The target is a cysteine methyltransferase from Mycetocola, possibly a single domain of the full protein.

Target sequence: MPEITDAEAFLEGVYVVALAIPAGRVMSYGGIAAALGTRAARQVGKILASQGDDLPWWRVVRADGTLPAELQARARSHWLSEGTPVRGTGADTRPAAAAFLRPQKNALRPGDRPVESGPPNGEHGNPLR

The binder is a nanobody, numbered sequentially along its chain.

Starting sequence: QVQLQESGGGLVQAGGSLRLSCAASRSISNFVAVNWYRQPPGMQRELVATILHRKRTLYADSVKGRFTISRDRARNTVYLQMNSLKPEDTGVYYCNAGVYDVELGRLQNYWGQGTQVTVSS

The starting site covers the target's N-terminal segment, a helical face running from Glu8 to Ala20, and nearby Ala35 and Leu36. All structures and outcomes here are computed, and none comes from an experiment. Each round mutates the current lead, initially the starting design, and is compared with it.

## Round 1

Problem: Val32 in CDR1 rests against target Glu12, Gly13 and Val16. What does Val32 to Trp do?

Solution: Predicted affinity falls sharply, and no reliable pose emerges. The indole is probably too bulky for a spot so close to the helix.

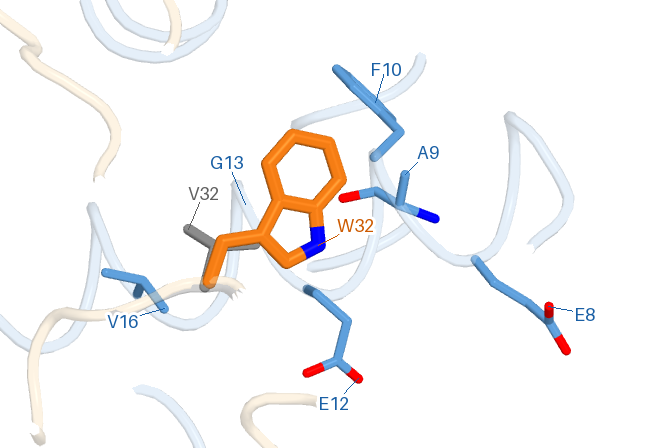
Val32 to Trp near target Glu12, Gly13 and Val16, with the old side chain gray, the new one orange and the target blue. Only one of the repeated predictions is pictured each time, with dashes for its possible hydrogen bonds; the text counts only contacts that most of the models share.

## Round 2

Problem: Tyr59 in CDR2 grazes target Pro2. How does Tyr59 to Asp fare?

Solution: It ranks lower. The pose shifts, and Asp brushes target Met1 and Pro2. Such faint contacts do not explain the loss.

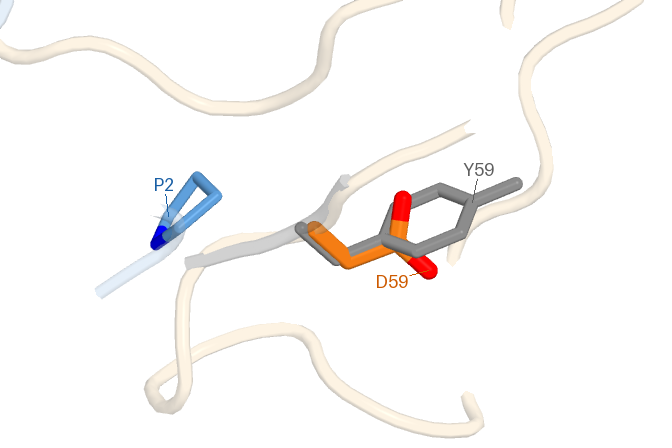
Tyr59 to Asp beside target Pro2.

## Round 3

Problem: Gly105 in CDR3 lightly touches target Ala35. What follows from Gly105 to Leu?

Solution: The modelled interaction gets stronger, and this becomes the current lead. Leu packs against target Leu101, Arg102 and Pro103, probably burying nonpolar surface that glycine cannot reach. Binder Leu58 also gains target Glu3, while binder Tyr100 loses target Val16.

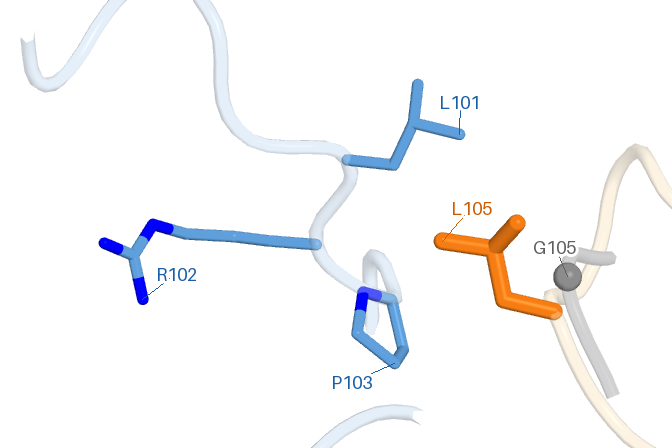
Gly105 to Leu with target Leu101, Arg102 and Pro103.

## Round 4

Problem: Leu52 in CDR2 contacts target Ile4, Glu12 and Leu128. Tyr59 skims target Met1, and Asn109 in CDR3 skims target Pro127 and Arg129. What if Leu52 to Pro, Tyr59 to Ser and Asn109 to Asp are combined?

Solution: The variant is a far poorer predicted binder, with no dependable pose. Proline may distort CDR2 and sacrifice packing, but no single mutation can be blamed.

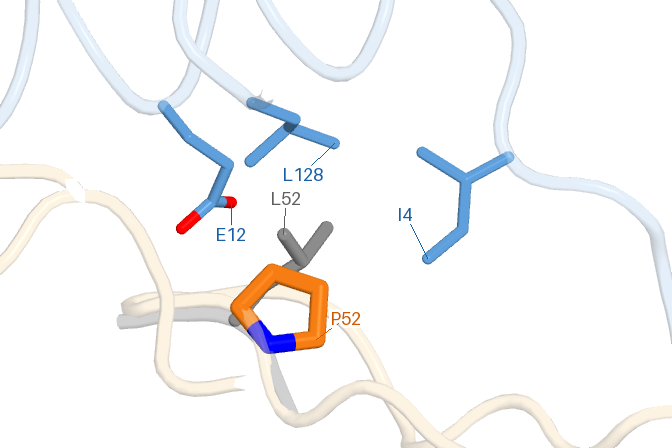
Leu52 to Pro near target Ile4, Glu12 and Leu128.

## Round 5

Problem: Val32 and Ala33 in CDR1 both meet target Leu128, with Val32 still on the helix. Val102 in CDR3 grazes target Ala20. How do Val32 to Trp, Ala33 to Leu and Val102 to Phe fare together?

Solution: They rank far lower and yield no trustworthy pose. Crowding is plausible. Trp32 alone had this effect earlier, so little is learned about the other two.

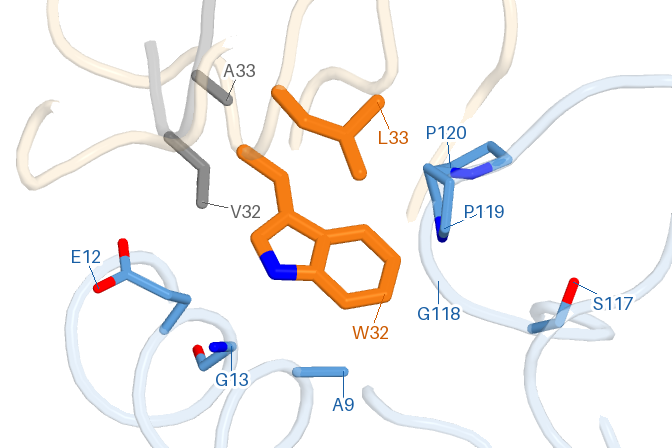
Val32 to Trp and Ala33 to Leu near target Glu12, Gly13 and Pro119.

## Round 6

Problem: Tyr100 in CDR3 lies against target Val17 and Ala20. What does Tyr100 to Phe do?

Solution: Predicted affinity is about unchanged, and the current lead stays. Phe keeps both contacts and adds target Ala35, while binder Glu103 gains a backbone hydrogen bond with target Gln104. The hydroxyl seems dispensable on this nonpolar patch.

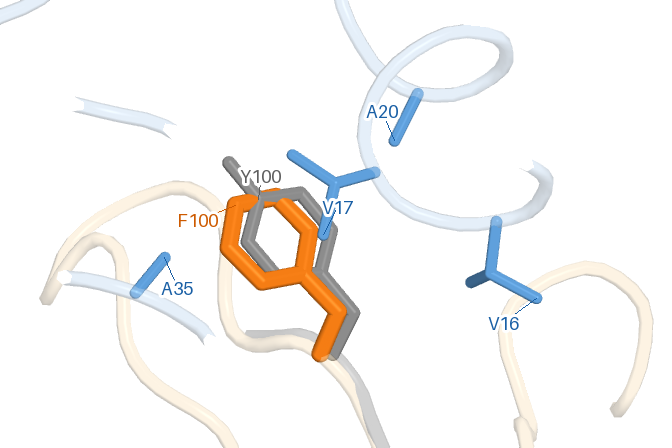
Tyr100 to Phe with target Val17, Ala20 and Ala35.

## Round 7

Problem: Leu104 in CDR3 brushes target Pro103. Does Leu104 to Val matter?

Solution: It ranks about level and is not kept. Val packs against target Ala107. Binder His53 gains target Tyr15, while binder Leu58 loses target Glu3, so the changes may cancel.

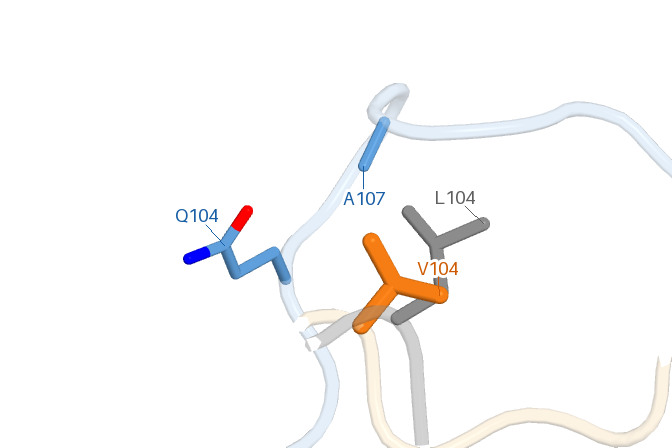
Leu104 to Val near target Gln104 and Ala107.

## Round 8

Problem: Gly98 in CDR3 has only a glancing contact with target Pro127. What comes of Gly98 to Asn?

Solution: The variant is a better predicted binder and becomes the current lead. Asn packs against target Leu128, although binder Leu52 loses that residue and binder Leu58 loses target Glu3. A modest side chain may fill a gap beside the target's C-terminal tail.

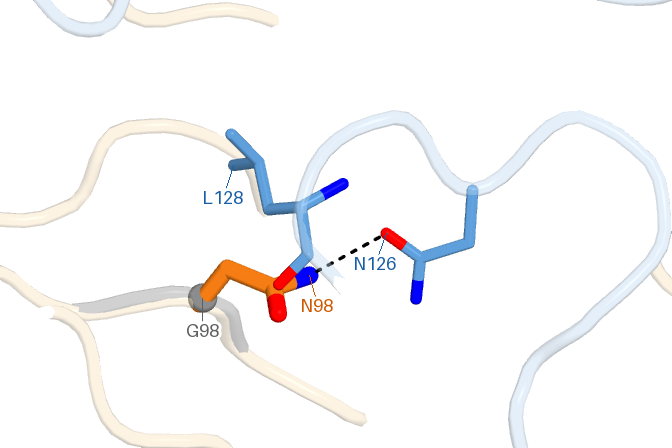
Gly98 to Asn beside target Asn126 and Leu128.

## Round 9

Problem: Tyr100 now contacts target Val16, Val17 and Ala20. What does Tyr100 to Phe do in this setting?

Solution: The modelled interaction holds roughly steady, and Tyr stays. Phe trades target Val16 for Ala35, and binder Asn98 loses target Leu128. Either ring appears to suit the patch.

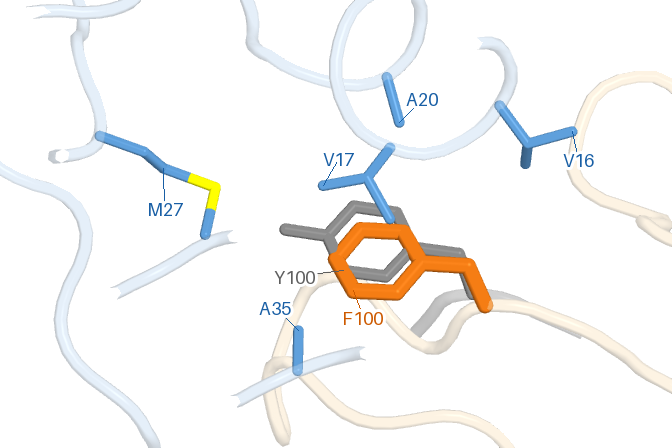
Tyr100 to Phe among target Val16, Val17, Ala20 and Ala35.

## Round 10

Problem: Phe31 in CDR1 skims target Val16, and Tyr100 covers its nonpolar patch. Glu103 in CDR3 packs against target Gln104, with a hydrogen bond between their backbones. What follows from Phe31 to Leu, Tyr100 to Met and Glu103 to Thr?

Solution: Predicted affinity falls steeply, leaving no credible pose. Losing two aromatic rings may cost packing and loop shape, though the three effects cannot be separated.

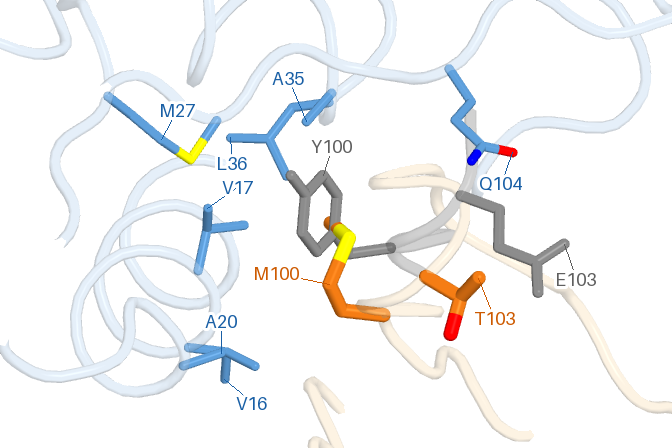
Tyr100 to Met and Glu103 to Thr near target Val17, Ala20 and Gln104.

## Round 11

Problem: Phe31 makes only that light contact with target Val16. How does Phe31 to Asn fare?

Solution: The modelled interaction gets weaker. Asn still grazes Val16, but the pose moves, and binder Val32 and Asn98 both lose target Leu128. The ring may help shape CDR1.

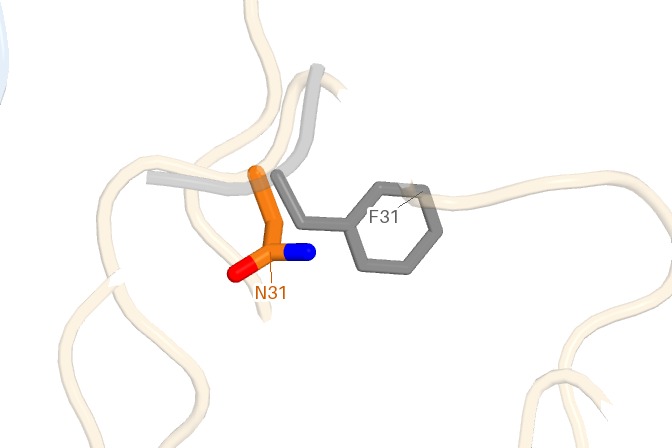
Phe31 to Asn, with no target residue near enough to draw.

## Round 12

Problem: In CDR2, Leu52 sits against target Ile4 and Glu12, and Arg56 forms a salt bridge with target Glu8. Asn98 contacts target Leu128. What do Leu52 to Lys, Arg56 to Lys and Asn98 to Arg do together?

Solution: The design ranks much lower, and its pose is uncertain. Long, charged side chains may be costly beside target Ile4 and Leu128, but no cause is isolated.

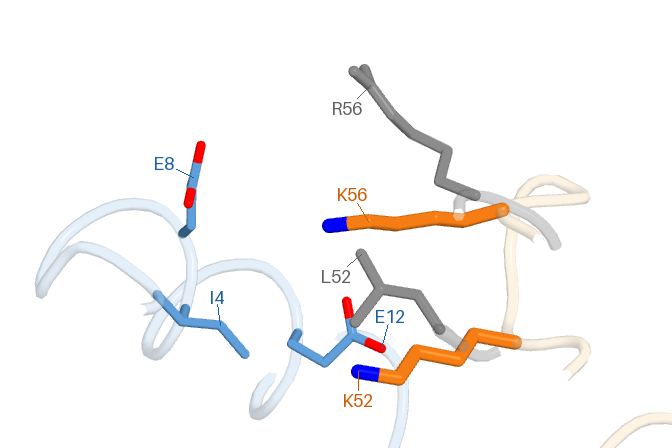
Leu52 to Lys and Arg56 to Lys near target Ile4, Glu8 and Glu12.

## Round 13

Problem: Asn109 has no consistent contact with the target. What does Asn109 to Ser do?

Solution: It gives a poorer predicted binder. Ser reaches target Pro2 in a shifted pose, while binder Val32 and Asn98 lose target Leu128. Asn may support the CDR3 conformation indirectly.

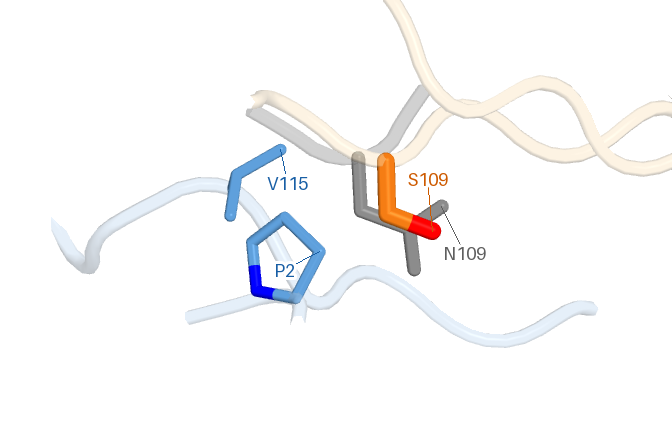
Asn109 to Ser with target Pro2 and Val115.

## Round 14

Problem: Asn98 rests on target Leu128. What is the effect of Asn98 to Gln?

Solution: Predicted affinity falls. Gln finds no lasting contact, and the pose shifts. Binder Val32 loses target Leu128, although binder His53 gains target Glu12. One extra methylene may be too long for this space.

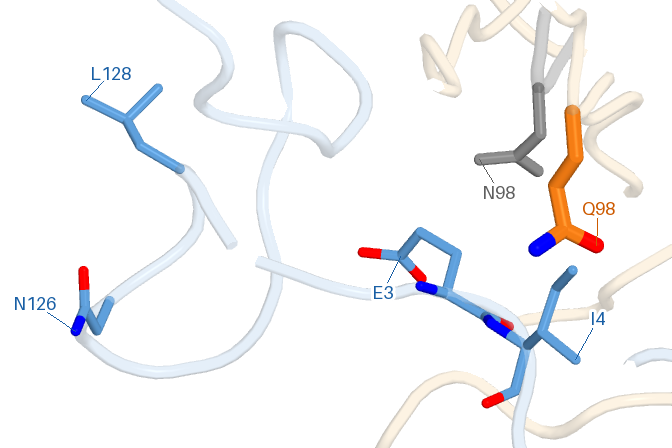
Asn98 to Gln near target Asn126 and Leu128.

## Round 15

Problem: Leu52 contacts target Ile4 and Glu12, and Tyr100 contacts target Val16, Val17 and Ala20. Leu104 brushes target Pro103 and Ala107. How do Leu52 to Phe, Tyr100 to His and Leu104 to Gln fare together?

Solution: They rank lower. In a shifted pose, Phe swaps target Ile4 for Ala9, His keeps only target Val17, and Gln grazes target Pro103 and Gln104. Binder Val32 loses target Leu128. Reduced nonpolar packing is a likely cause, though no one mutation is singled out.

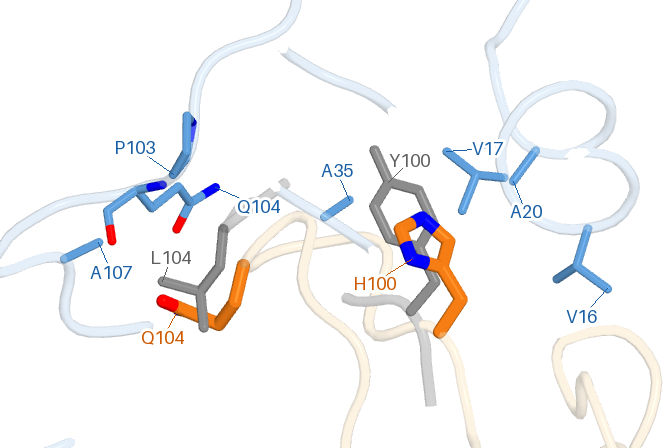
Tyr100 to His and Leu104 to Gln near target Val17, Pro103 and Gln104.

## Round 16

Problem: Arg106 in CDR3 skims target Ala35. What does Arg106 to Asp do?

Solution: The modelled interaction weakens, even though Asp forms a salt bridge with target Lys105. The contacts do not account for this result.

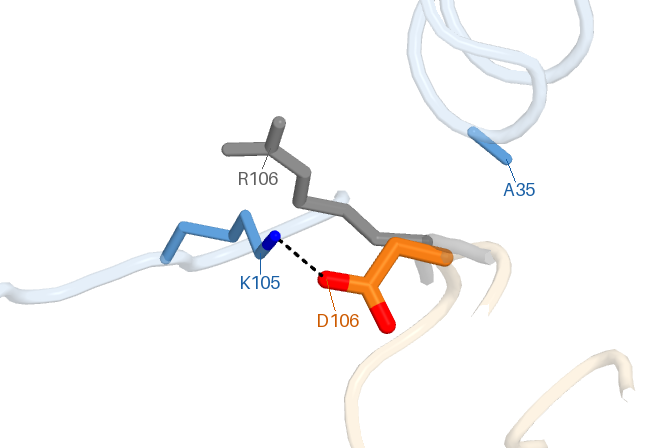
Arg106 to Asp with target Ala35 and Lys105.

## Round 17

Problem: Ala33 grazes target Leu128, Leu58 in CDR2 contacts target Ile4, and Tyr100 covers target Val16, Val17 and Ala20. What follows from Ala33 to Ser, Leu58 to Glu and Tyr100 to Phe?

Solution: Predicted affinity rises, and this becomes the current lead. The pose shifts. Ser packs against target Leu128 and hydrogen bonds to the backbone of target Pro127 and Leu128. Glu contacts target Glu3 and Ile4, and Phe trades target Val16 for Ala35. Binder Asn35 gains a hydrogen bond to the backbone of target Leu128, while binder Val32 and Asn98 move their packing to target Pro127. A better-anchored tail may explain the gain. Phe100 alone was neutral twice, but none of the three can be given the credit.

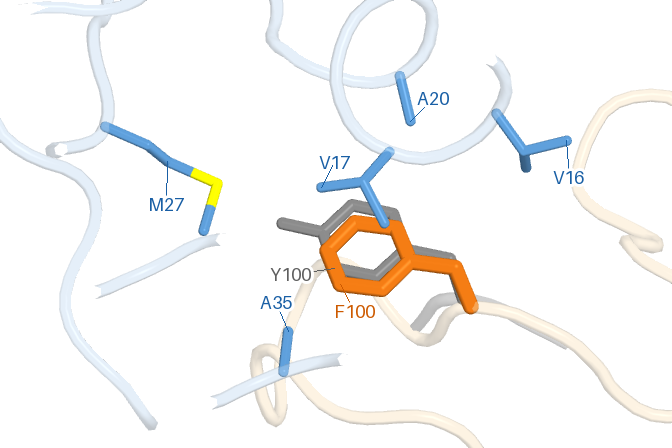
Tyr100 to Phe near target Val17, Ala20 and Ala35.

## What the target wants

The round 17 design is the best overall. It ranks far higher than the start and has a confidently predicted interface. It carries Gly105 to Leu, Gly98 to Asn, Ala33 to Ser, Leu58 to Glu and Tyr100 to Phe.

Final sequence: QVQLQESGGGLVQAGGSLRLSCAASRSISNFVSVNWYRQPPGMQRELVATILHRKRTEYADSVKGRFTISRDRARNTVYLQMNSLKPEDTGVYYCNANVFDVELLRLQNYWGQGTQVTVSS

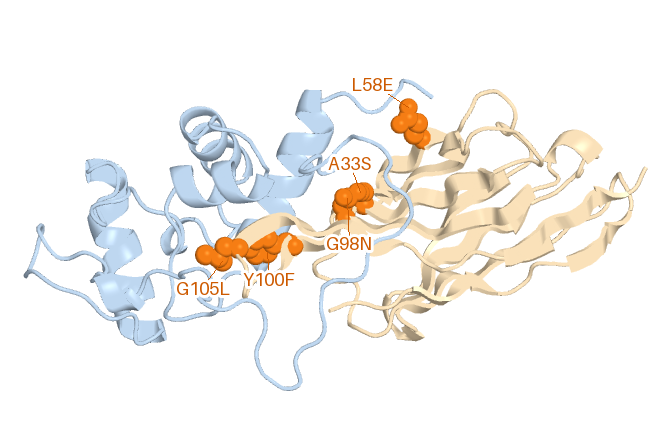
The whole final complex, with the target pale blue, the binder pale orange and the mutated side chains as orange spheres.

Along the target's helix, the predictions favor a compact Val at binder position 32 and either Tyr or Phe at 100. Binder Leu52 and His53 pack against this region, while binder Arg54 and Arg56 pair with target Glu12 and Glu8, although none of these four was varied alone.

Binder position 105 favors a hydrophobic Leu over Gly, reaching target Met27 and Leu101 to Pro103, while binder Leu107 holds target Ala35 and Leu36. The target's tail appears to suit small polar side chains, with binder Ser33, Asn35 and Asn98 hydrogen bonding to its backbone. Framework residues Arg45, Leu47 and Trp111 of the binder add further contacts along that tail.

The predictions disfavor Trp at binder position 32 and Gln at 98. They also caution against treating lightly engaged positions as free to change: single mutations of binder Phe31, Tyr59, Arg106 and Asn109 all rank lower, even when one adds a salt bridge.